The target is subunit 5 of the actin-related protein 2/3 complex, the assembly that nucleates branched actin filaments. The sequence used here comes from a deuterostome and may cover only part of the subunit.

Target sequence: YNSVCLQDRAESIVLKVLISFKANDIEKAVQSLDKNGVDLLMKYIYKGFENPSDNSSAVLLQWHEKALAAGGVGSIVRVLTARKTV

The site is a mostly helical surface. One stretch runs from target Tyr46 and Phe49, past Pro52 in a loop, to Ser57, Leu61, His64 and Leu68. A second presents Val73, Val77, Leu80 and Thr81. The binder is a 93-residue, three-helix minibinder.

Starting binder sequence: QSEEERDEIIDEILEELEQSGLLERKLEIEEILMSMQDEGDRIAARKKEDGDDDDEEEEKLQKRYEKSFKEFLSVTSEISDFVEEKLEELLEQ

Predicted structure:
Amino acid sequence: YNSVCLQDRAESIVLKVLISFKANDIEKAVQSLDKNGVDLLMKYIYKGFENPSDNSSAVLLQWHEKALAAGGVGSIVRVLTARKTV
Amino acid sequence: QSEEERDEIIDEILEELEQSGLLERKLEIEEILMSMQDEGDRIAARKKEDGDDDDEEEEKLQKRYEKSFKEFLSVTSEISDFVEEKLEELLEQ
């Protein structure tokens, strides 16, 4: 009954963590990630763009800018071509 | 093997996406949005210091930001549709 709700809760928790960062800390956090970590981050950023709120848009755009600088435009294509399995 | 095929497909989609101009348009809108965030910070700072409240200026900026953000999301959706369509074309070959 709750597996879809649990996945949505996990995504919401991750997005809340991302939104809690101060702008000065975002670049350091992105620079600490390996390439798989940057791709995972970009996945959650794009999930945030599907359900934007007034308070999340500014921070998500800052995350997107830094993640793009680290992973390149290829990370966008990799996120968008990933198939959801399960 | 299969990983190498996936990388080649992704590289081709990226090349076509860059040629379409959609990615450049998205990044241009993002830069505009970041500039509006800076303007909003300046307005908030003046309001705090002077106690001067220019509600019309804040409302106009908020309306412009919301419009541009909707455009950003629309272009992001166009990119997603473009990538999905190209992926299907490449897999059907």

Binder helix 1 lies against target Val73, Val77 and Arg78, helix 2 follows the stretch from Ala58 to Leu68, and helix 3 reaches from Pro52 across to Thr81. Every structure and binding effect described here is computed, and none is measured. Each mutant is built on the current lead, initially the starting design, and compared with it. Substitutions always refer to the binder.

We begin with D81A in helix 3, where binder Asp81 has no stable contact with the target. The predicted interface is better than that of the starting design, so this mutant becomes the current lead. Ala81 makes no contact either, leaving the gain unexplained by the interface, although alanine's preference for helices may help.

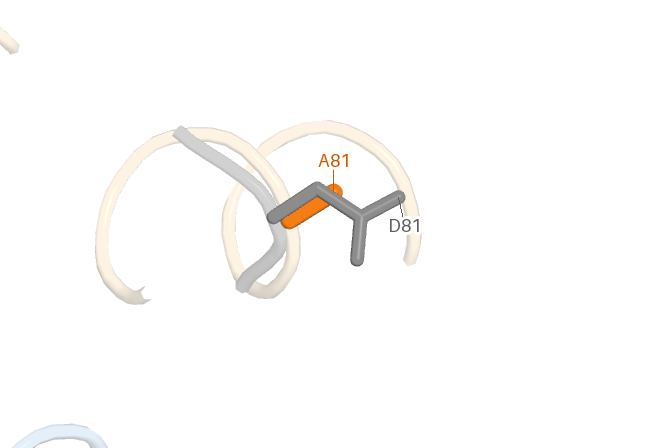
Close-up of D81A, with no target residue near enough to draw; throughout the close-ups, the old side chain is gray, the new one orange and target residues blue. Each close-up shows one of several predicted models, with close polar atoms joined by dashes; the text goes by what most predictions agree on, which may be fewer bonds.

E84R reverses a charge in helix 3, where binder Glu84 only grazes target Lys84. The interaction is predicted to lose a great deal of strength, and the substitution is dropped. The model cannot place this mutant with confidence. Repulsion between arginine and lysine is conceivable, but so faint an original contact says little about the cause.

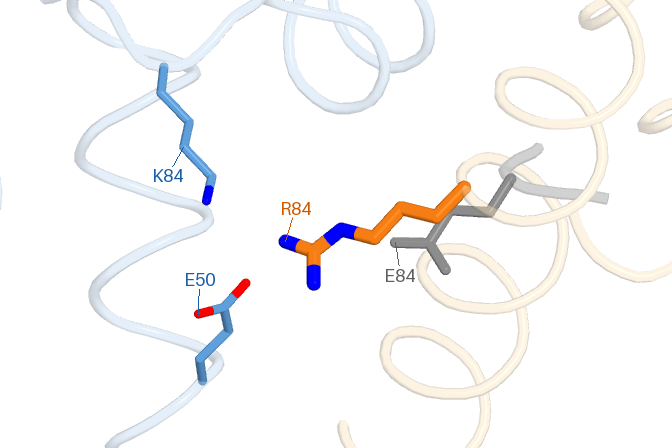
E84R, shown with target Glu50 and Lys84.

F72A removes the ring of binder Phe72, which rests against target Phe49 and Leu61. The computed binding outlook is strongly negative, and no reliable bound arrangement emerges. Because this substitution comes alone, the loss can be assigned to it. The ring probably fills a hydrophobic space between those target side chains that a methyl group cannot span.

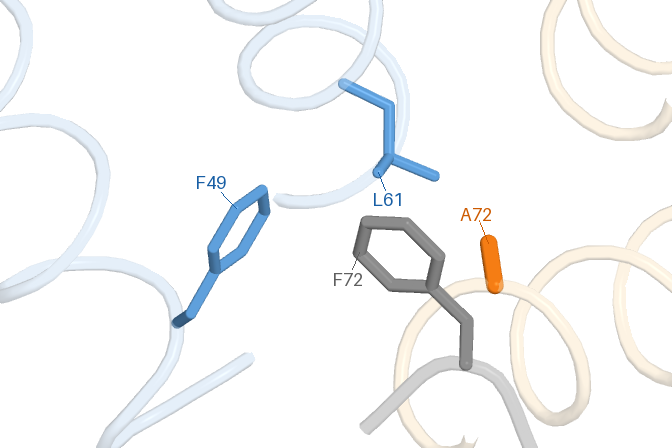
F72A, shown with target Phe49 and Leu61.

The next mutant combines I10V, E18I, K26Q and G40R. Binder Ile10 packs against target Val77 and Arg78, Glu18 brushes Val73, Lys26 hydrogen-bonds to Tyr46 and His64, and Gly40 has no lasting contact. The modelled interface improves on the current lead, and all four substitutions carry forward.

Binder Val10 keeps the same partners, Gln26 bonds only to target Tyr46, and Ile18 and Arg40 make no stable contact. Elsewhere, binder Tyr65 picks up a hydrogen bond to target Ser57, while binder Gln37 loses one to the backbone of Ala58. These shifts do not clearly explain the gain, and no single substitution can take the credit.

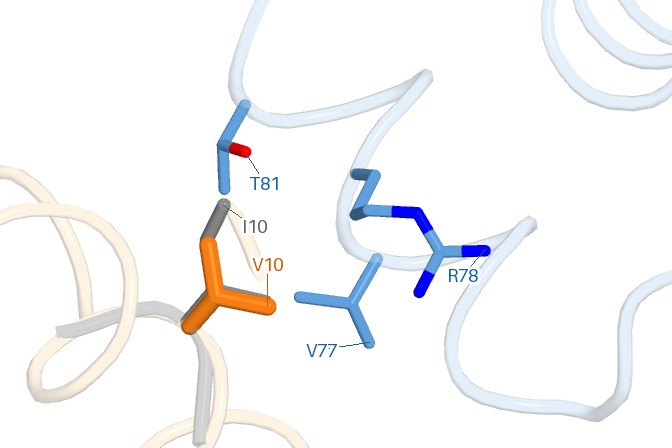
I10V, shown with target Val77, Arg78 and Thr81.

M34L and Q37I change neighboring turns of helix 2. Binder Met34 lies on target Leu61 and Gln62, while Gln37 contacts Ala58 and hydrogen-bonds to Gln62. The interaction is predicted to gain strength, making this pair part of the current lead.

Leu34 keeps the methionine's partners and adds target Glu65, and Ile37 covers Ala58 and Leu61. Binder Tyr65 now also packs against Leu61 and bonds to the backbone of Ala58. Better hydrophobic burial around target Leu61 plausibly outweighs the lost glutamine bond, though the two substitutions cannot be separated.

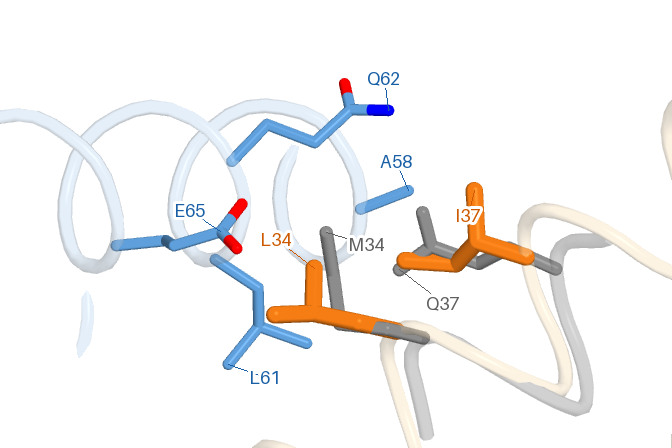
M34L and Q37I, shown with target Ala58, Leu61, Gln62 and Glu65.

E30R, L34F, I37L and Y65L all alter residues touching target Leu61. Binder Glu30 also packs against His64 and hydrogen-bonds to it and to the backbone of Glu65, while Leu34, Ile37 and Tyr65 make the contacts just described. The predicted binding outlook is strongly negative, and the set is discarded. There is no trustworthy pose to inspect, but changing charge and shape together may disrupt this closely fitted patch.

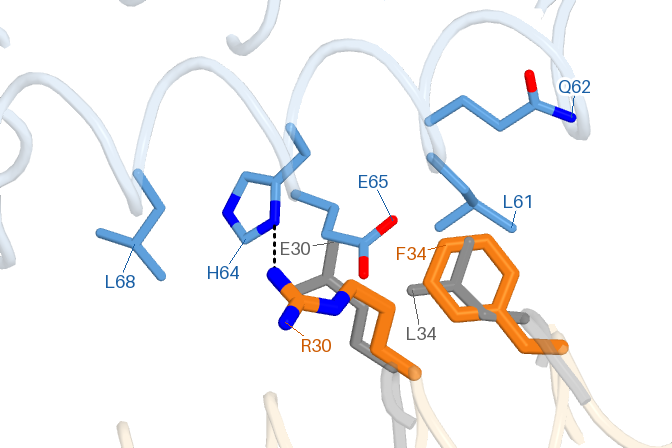
E30R and L34F, shown with target Leu61, Gln62, His64, Glu65 and Leu68.

Another mutant carries L17I, E30K, L34A and Y65F. Binder Leu17 only skims target Val77, whereas Glu30, Leu34 and Tyr65 surround target Leu61. The computed interface is far worse than that of the current lead, again without a confident placement. Lysine cannot accept hydrogen bonds as glutamate does, alanine covers less surface than leucine, and phenylalanine lacks tyrosine's hydroxyl. Any of these could contribute.

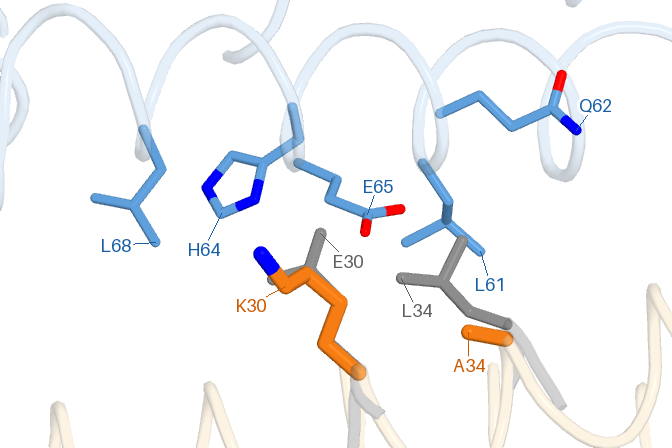
E30K and L34A, shown with target Leu61, Gln62, His64, Glu65 and Leu68.

E66K replaces binder Glu66, which has no stable contact in the current lead but sat near the like-charged target Asp54 in the starting design. The interaction is predicted to keep about the same strength, so the lead stands. Lys66 does form a salt bridge with Asp54. Such pairs often contribute little at an interface's edge, where water competes for both charges.

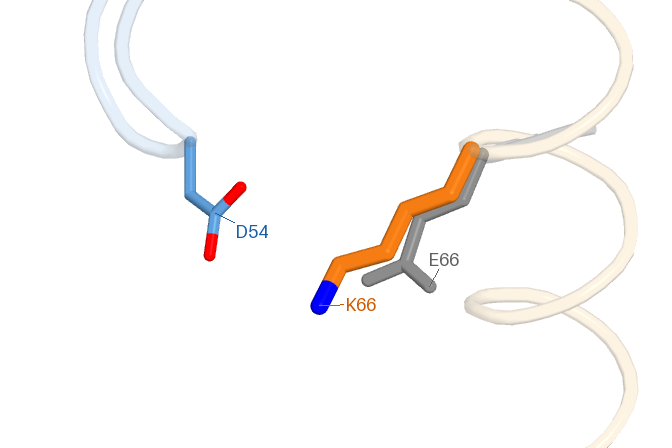
E66K, shown with target Asp54.

I79M changes binder Ile79, which makes only glancing contact with target Leu80. The modelled binding outlook is neutral, and the substitution is not kept. Met79 packs properly against Leu80, and binder Val83 gains contact with target Thr81. The cost of ordering a flexible methionine may offset the extra burial.

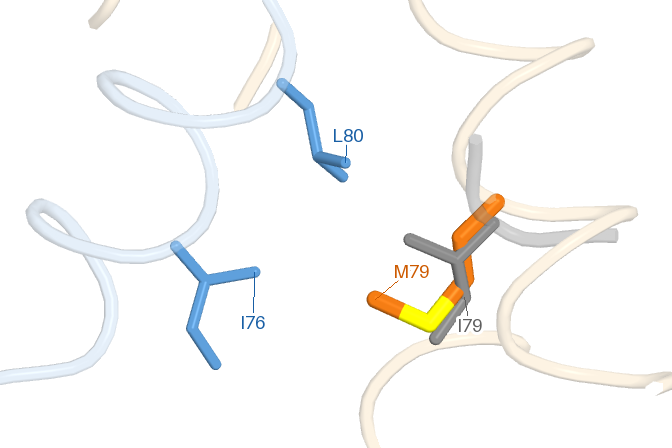
I79M, shown with target Ile76 and Leu80.

Q1F, V10I, E30Q and L34Y come together. Binder Gln1 has no regular partner, Val10 sits on target Val77 and Arg78, and Glu30 and Leu34 cover the stretch from Leu61 to Glu65. The predicted interface is much worse than that of the current lead.

Phe1 finds no partner, and Ile10 matches the valine's contacts. Gln30 retains the bond to target His64, both Gln30 and Tyr34 bond to the backbone of Leu61, and Tyr34 also bonds to Glu65. Binder Thr76 gains contact with target Phe49, but binder Tyr65 loses Leu61 and its bond to Ala58. The bulky Tyr34 may unsettle its neighbors, and the new hydrogen bonds do not rescue the mutant.

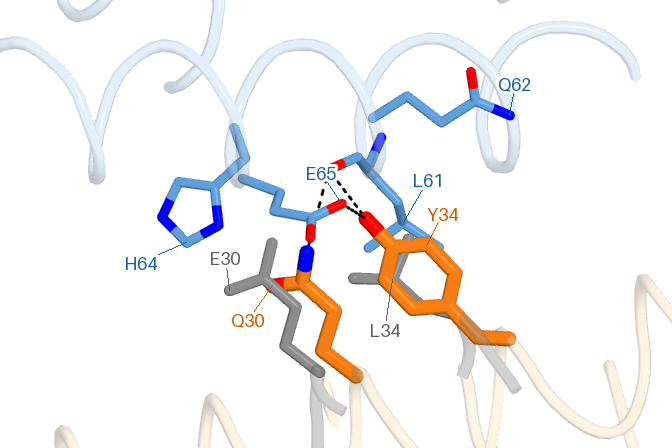
L34Y and E30Q, shown with target Leu61, Gln62, His64 and Glu65.

Next are R6N, Q26I, E30L and F72A. Binder Arg6 grazes target Thr85, Gln26 bonds to Tyr46, Glu30 bonds to His64 and the Glu65 backbone, and Phe72 spans Phe49 and Leu61. The interaction is predicted to weaken sharply, and no dependable complex results. F72A was already damaging alone, so this mutant says little about the cost of removing the polar groups at positions 26 and 30.

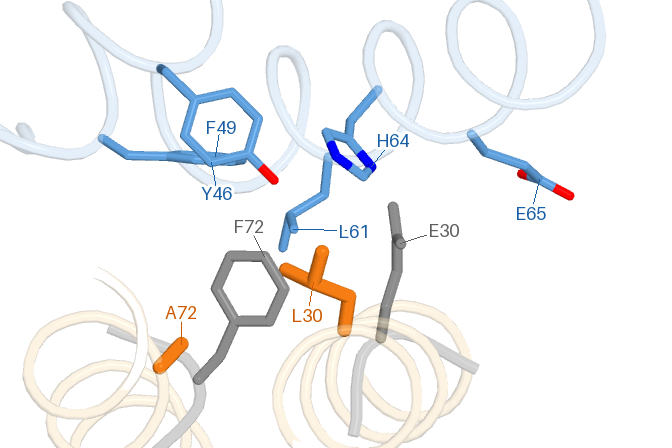
E30L and F72A, shown with target Tyr46, Phe49, Leu61, His64 and Glu65.

E84R now returns on the current lead, in which binder Glu84 has no stable target contact. The computed binding outlook is neutral, and the lead is unchanged. Arg84 brushes target Leu80, while binder Tyr65 loses its packing against Leu61. The same substitution was very costly earlier, so its effect seems to depend on the surrounding design, and simple charge repulsion cannot explain both results.

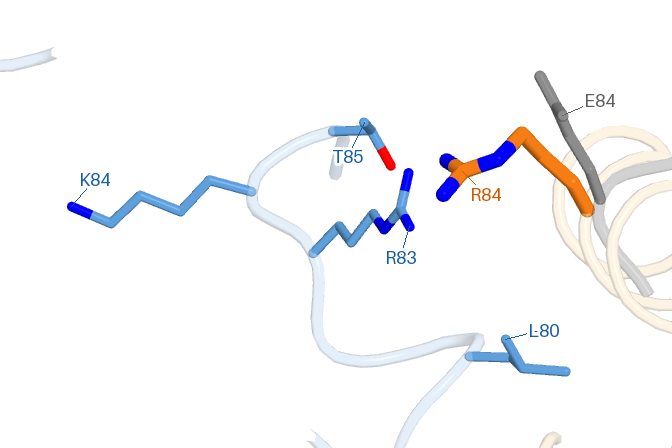
E84R, shown with target Leu80, Arg83, Lys84 and Thr85.

Q1N, R6S, I13W and L33V form the next mutant. Binder Gln1 is free of the target, Arg6 skims target Thr85, Ile13 packs against Val77, and Leu33 against Leu61. The modelled interface is far worse than that of the current lead.

Asn1 and Ser6 have no stable partners, Val33 still reaches target Leu61, and Trp13 lies on Thr81 instead of Val77. Binder Val83 also gains Thr81, but Val10, Leu23 and Tyr65 lose contact with target Arg78, Val73 and Leu61, respectively. Such scattered losses suggest a shifted binder, perhaps wedged outward by the tryptophan.

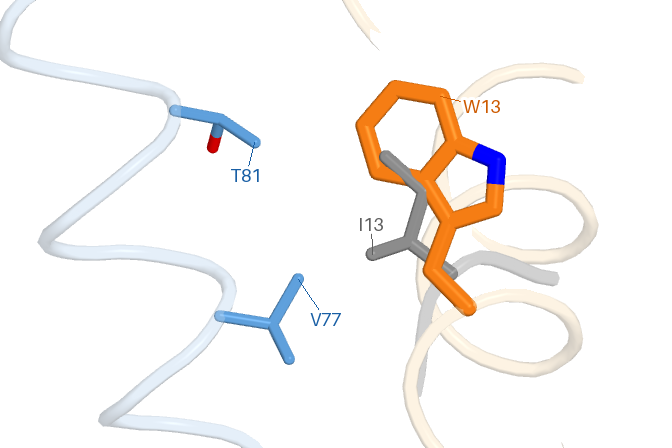
I13W, shown with target Val77 and Thr81.

L14A and V83S trim two hydrophobic side chains. Binder Leu14 covers target Val73 and Val77, and binder Val83 meets Leu80. The interaction is predicted to lose strength, and neither substitution is kept. Ala14 reaches only Val73, and Ser83 just grazes Leu80 and Thr81. Binder Ile18 makes a new contact with target Val73, but this apparently cannot replace the lost nonpolar burial.

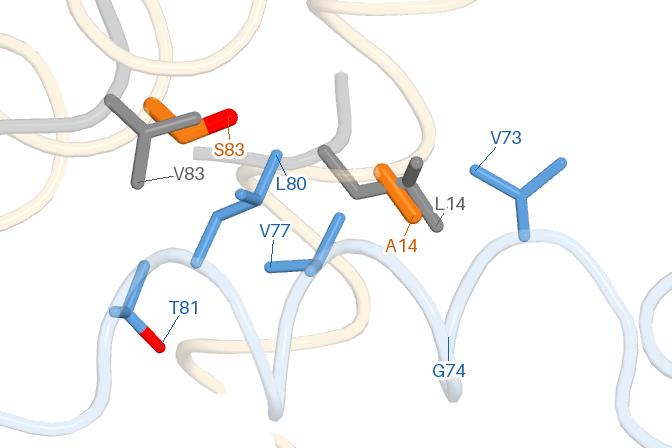
L14A and V83S, shown with target Val73, Gly74, Val77, Leu80 and Thr81.

L34F is paired with Y65F. Binder Leu34 contacts target Leu61, Gln62 and Glu65, while binder Tyr65 packs against Leu61 and bonds to Ser57 and the Ala58 backbone. The predicted binding outlook is negative. Phe34 keeps the leucine's partners, but Phe65 merely rests on Ser57, without the hydrogen bonds or the Leu61 contact. The missing hydroxyl is a plausible cause, although crowding by Phe34 cannot be excluded.

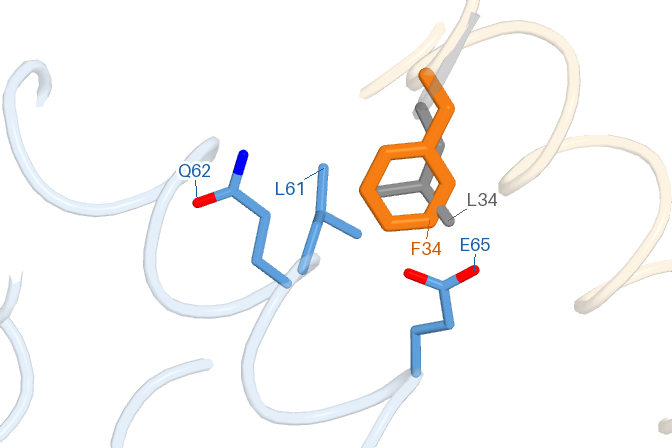
L34F, shown with target Leu61, Gln62 and Glu65.

V10S, L23I, L34N and L73V are spread over all three helices. Binder Val10 contacts target Val77 and Arg78, Leu23 contacts Val73, Leu34 covers Leu61, Gln62 and Glu65, and Leu73 meets Phe49. The computed interface falls far below that of the current lead.

Ile23 holds its contact, but Ser10, Asn34 and binder Val73 make only faint ones. Binder Glu30 also stops packing against target His64, and Tyr65 loses Ala58 and Leu61. Smaller or more polar side chains probably loosen several hydrophobic patches at once.

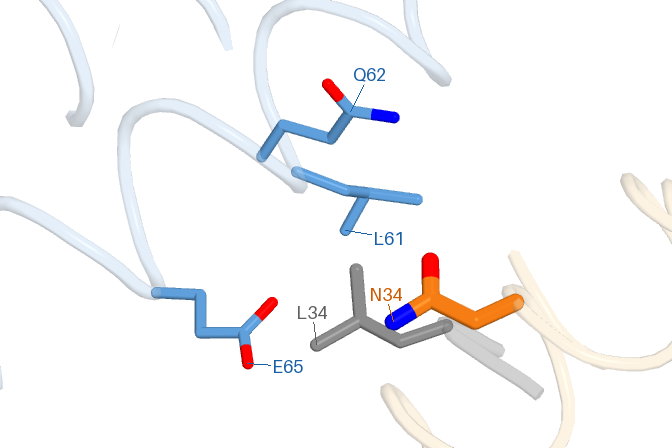
L34N, shown with target Leu61, Gln62 and Glu65.

R40F changes binder Arg40, which lightly touches target Ala58. The interaction is predicted to hold roughly its present strength, and the lead stays. Phe40 finds no stable partner, and binder Tyr65 loses its packing against target Leu61. Position 40 seems too peripheral for an aromatic ring to bury useful surface.

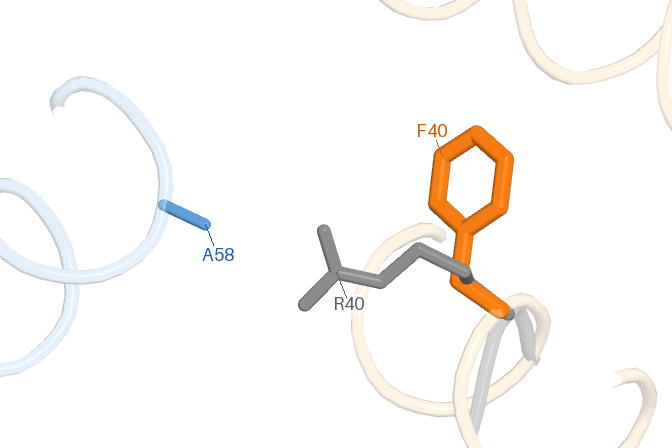
R40F, shown with target Ala58.

L73F and E84D both lie in helix 3. Binder Leu73 packs against target Phe49, while Glu84 has no lasting contact. The modelled binding outlook is negative, so the pair is set aside. Phe73 leaves Phe49 for target Glu50 and Pro52, and Asp84 forms a salt bridge with target Lys84. Losing the Phe49 contact may cost more than the bridge returns, which would fit the poor showing of the mutant containing L73V.

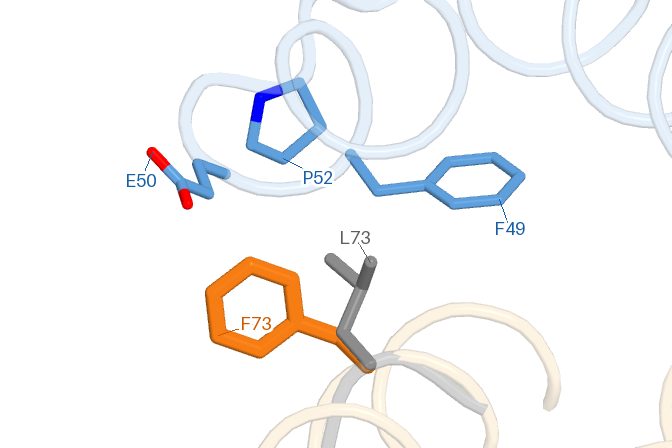
L73F, shown with target Phe49, Glu50 and Pro52.

E66K and I79M are then combined. Binder Glu66 has no stable partner, and Ile79 only skims target Leu80. The predicted interface is about equal to that of the current lead, which is retained. Met79 again packs against Leu80 and binder Val83 gains target Thr81, but Lys66 now only brushes Asp54. The salt bridge appears fragile, and these individually neutral substitutions remain neutral together.

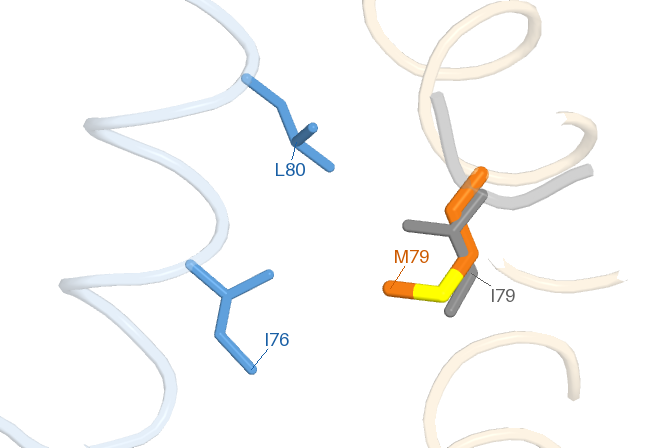
I79M, shown with target Ile76 and Leu80.

The best design overall is the lead established by M34L and Q37I, which also carries D81A, I10V, E18I, K26Q and G40R. It is predicted to bind far better than the starting design, with a confidently modelled interface.

Final binder sequence: QSEEERDEIVDEILEELIQSGLLERQLEIEEILLSMIDERDRIAARKKEDGDDDDEEEEKLQKRYEKSFKEFLSVTSEISAFVEEKLEELLEQ

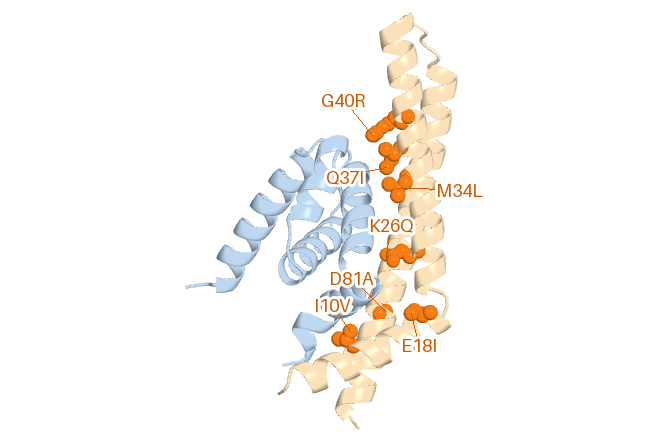
The whole final complex, with the target in pale blue, the binder in pale orange and side chains that differ from the start as orange spheres.

For this target, the predictions favor close hydrophobic packing around its Leu61 and Phe49. The clearest single requirement is a large side chain at binder position 72, where phenylalanine spans both. Binder Leu33, Leu34, Ile37 and Phe69 surround target Leu61, and binder Leu73 rests on Phe49. Medium-sized aliphatic side chains appear to suit positions 34, 37 and 73. They also suit the second patch, where binder Val10, Ile13, Leu14 and Leu23 cover target Val73 and Val77, and binder Val83 and Leu87 meet target Leu80 and Thr81.

The favored polar contacts sit beside this packing: binder Glu30 with target His64 and the Glu65 backbone, binder Tyr65 with Ser57 and the Ala58 backbone, and binder Gln26 with Tyr46. Every mutant replacing Glu30 or Tyr65 fares worse in the predictions, though always with other substitutions present.

The predictions argue against truncating Phe72 and, less directly, against shrinking the aliphatic contacts, making them polar, or placing aromatic rings at binder positions 13, 34 and 73. Peripheral salt bridges and extra contacts at positions 40, 66, 79 and 84 bring no predicted gain, so preserving the fit around target Leu61 and Phe49 comes first.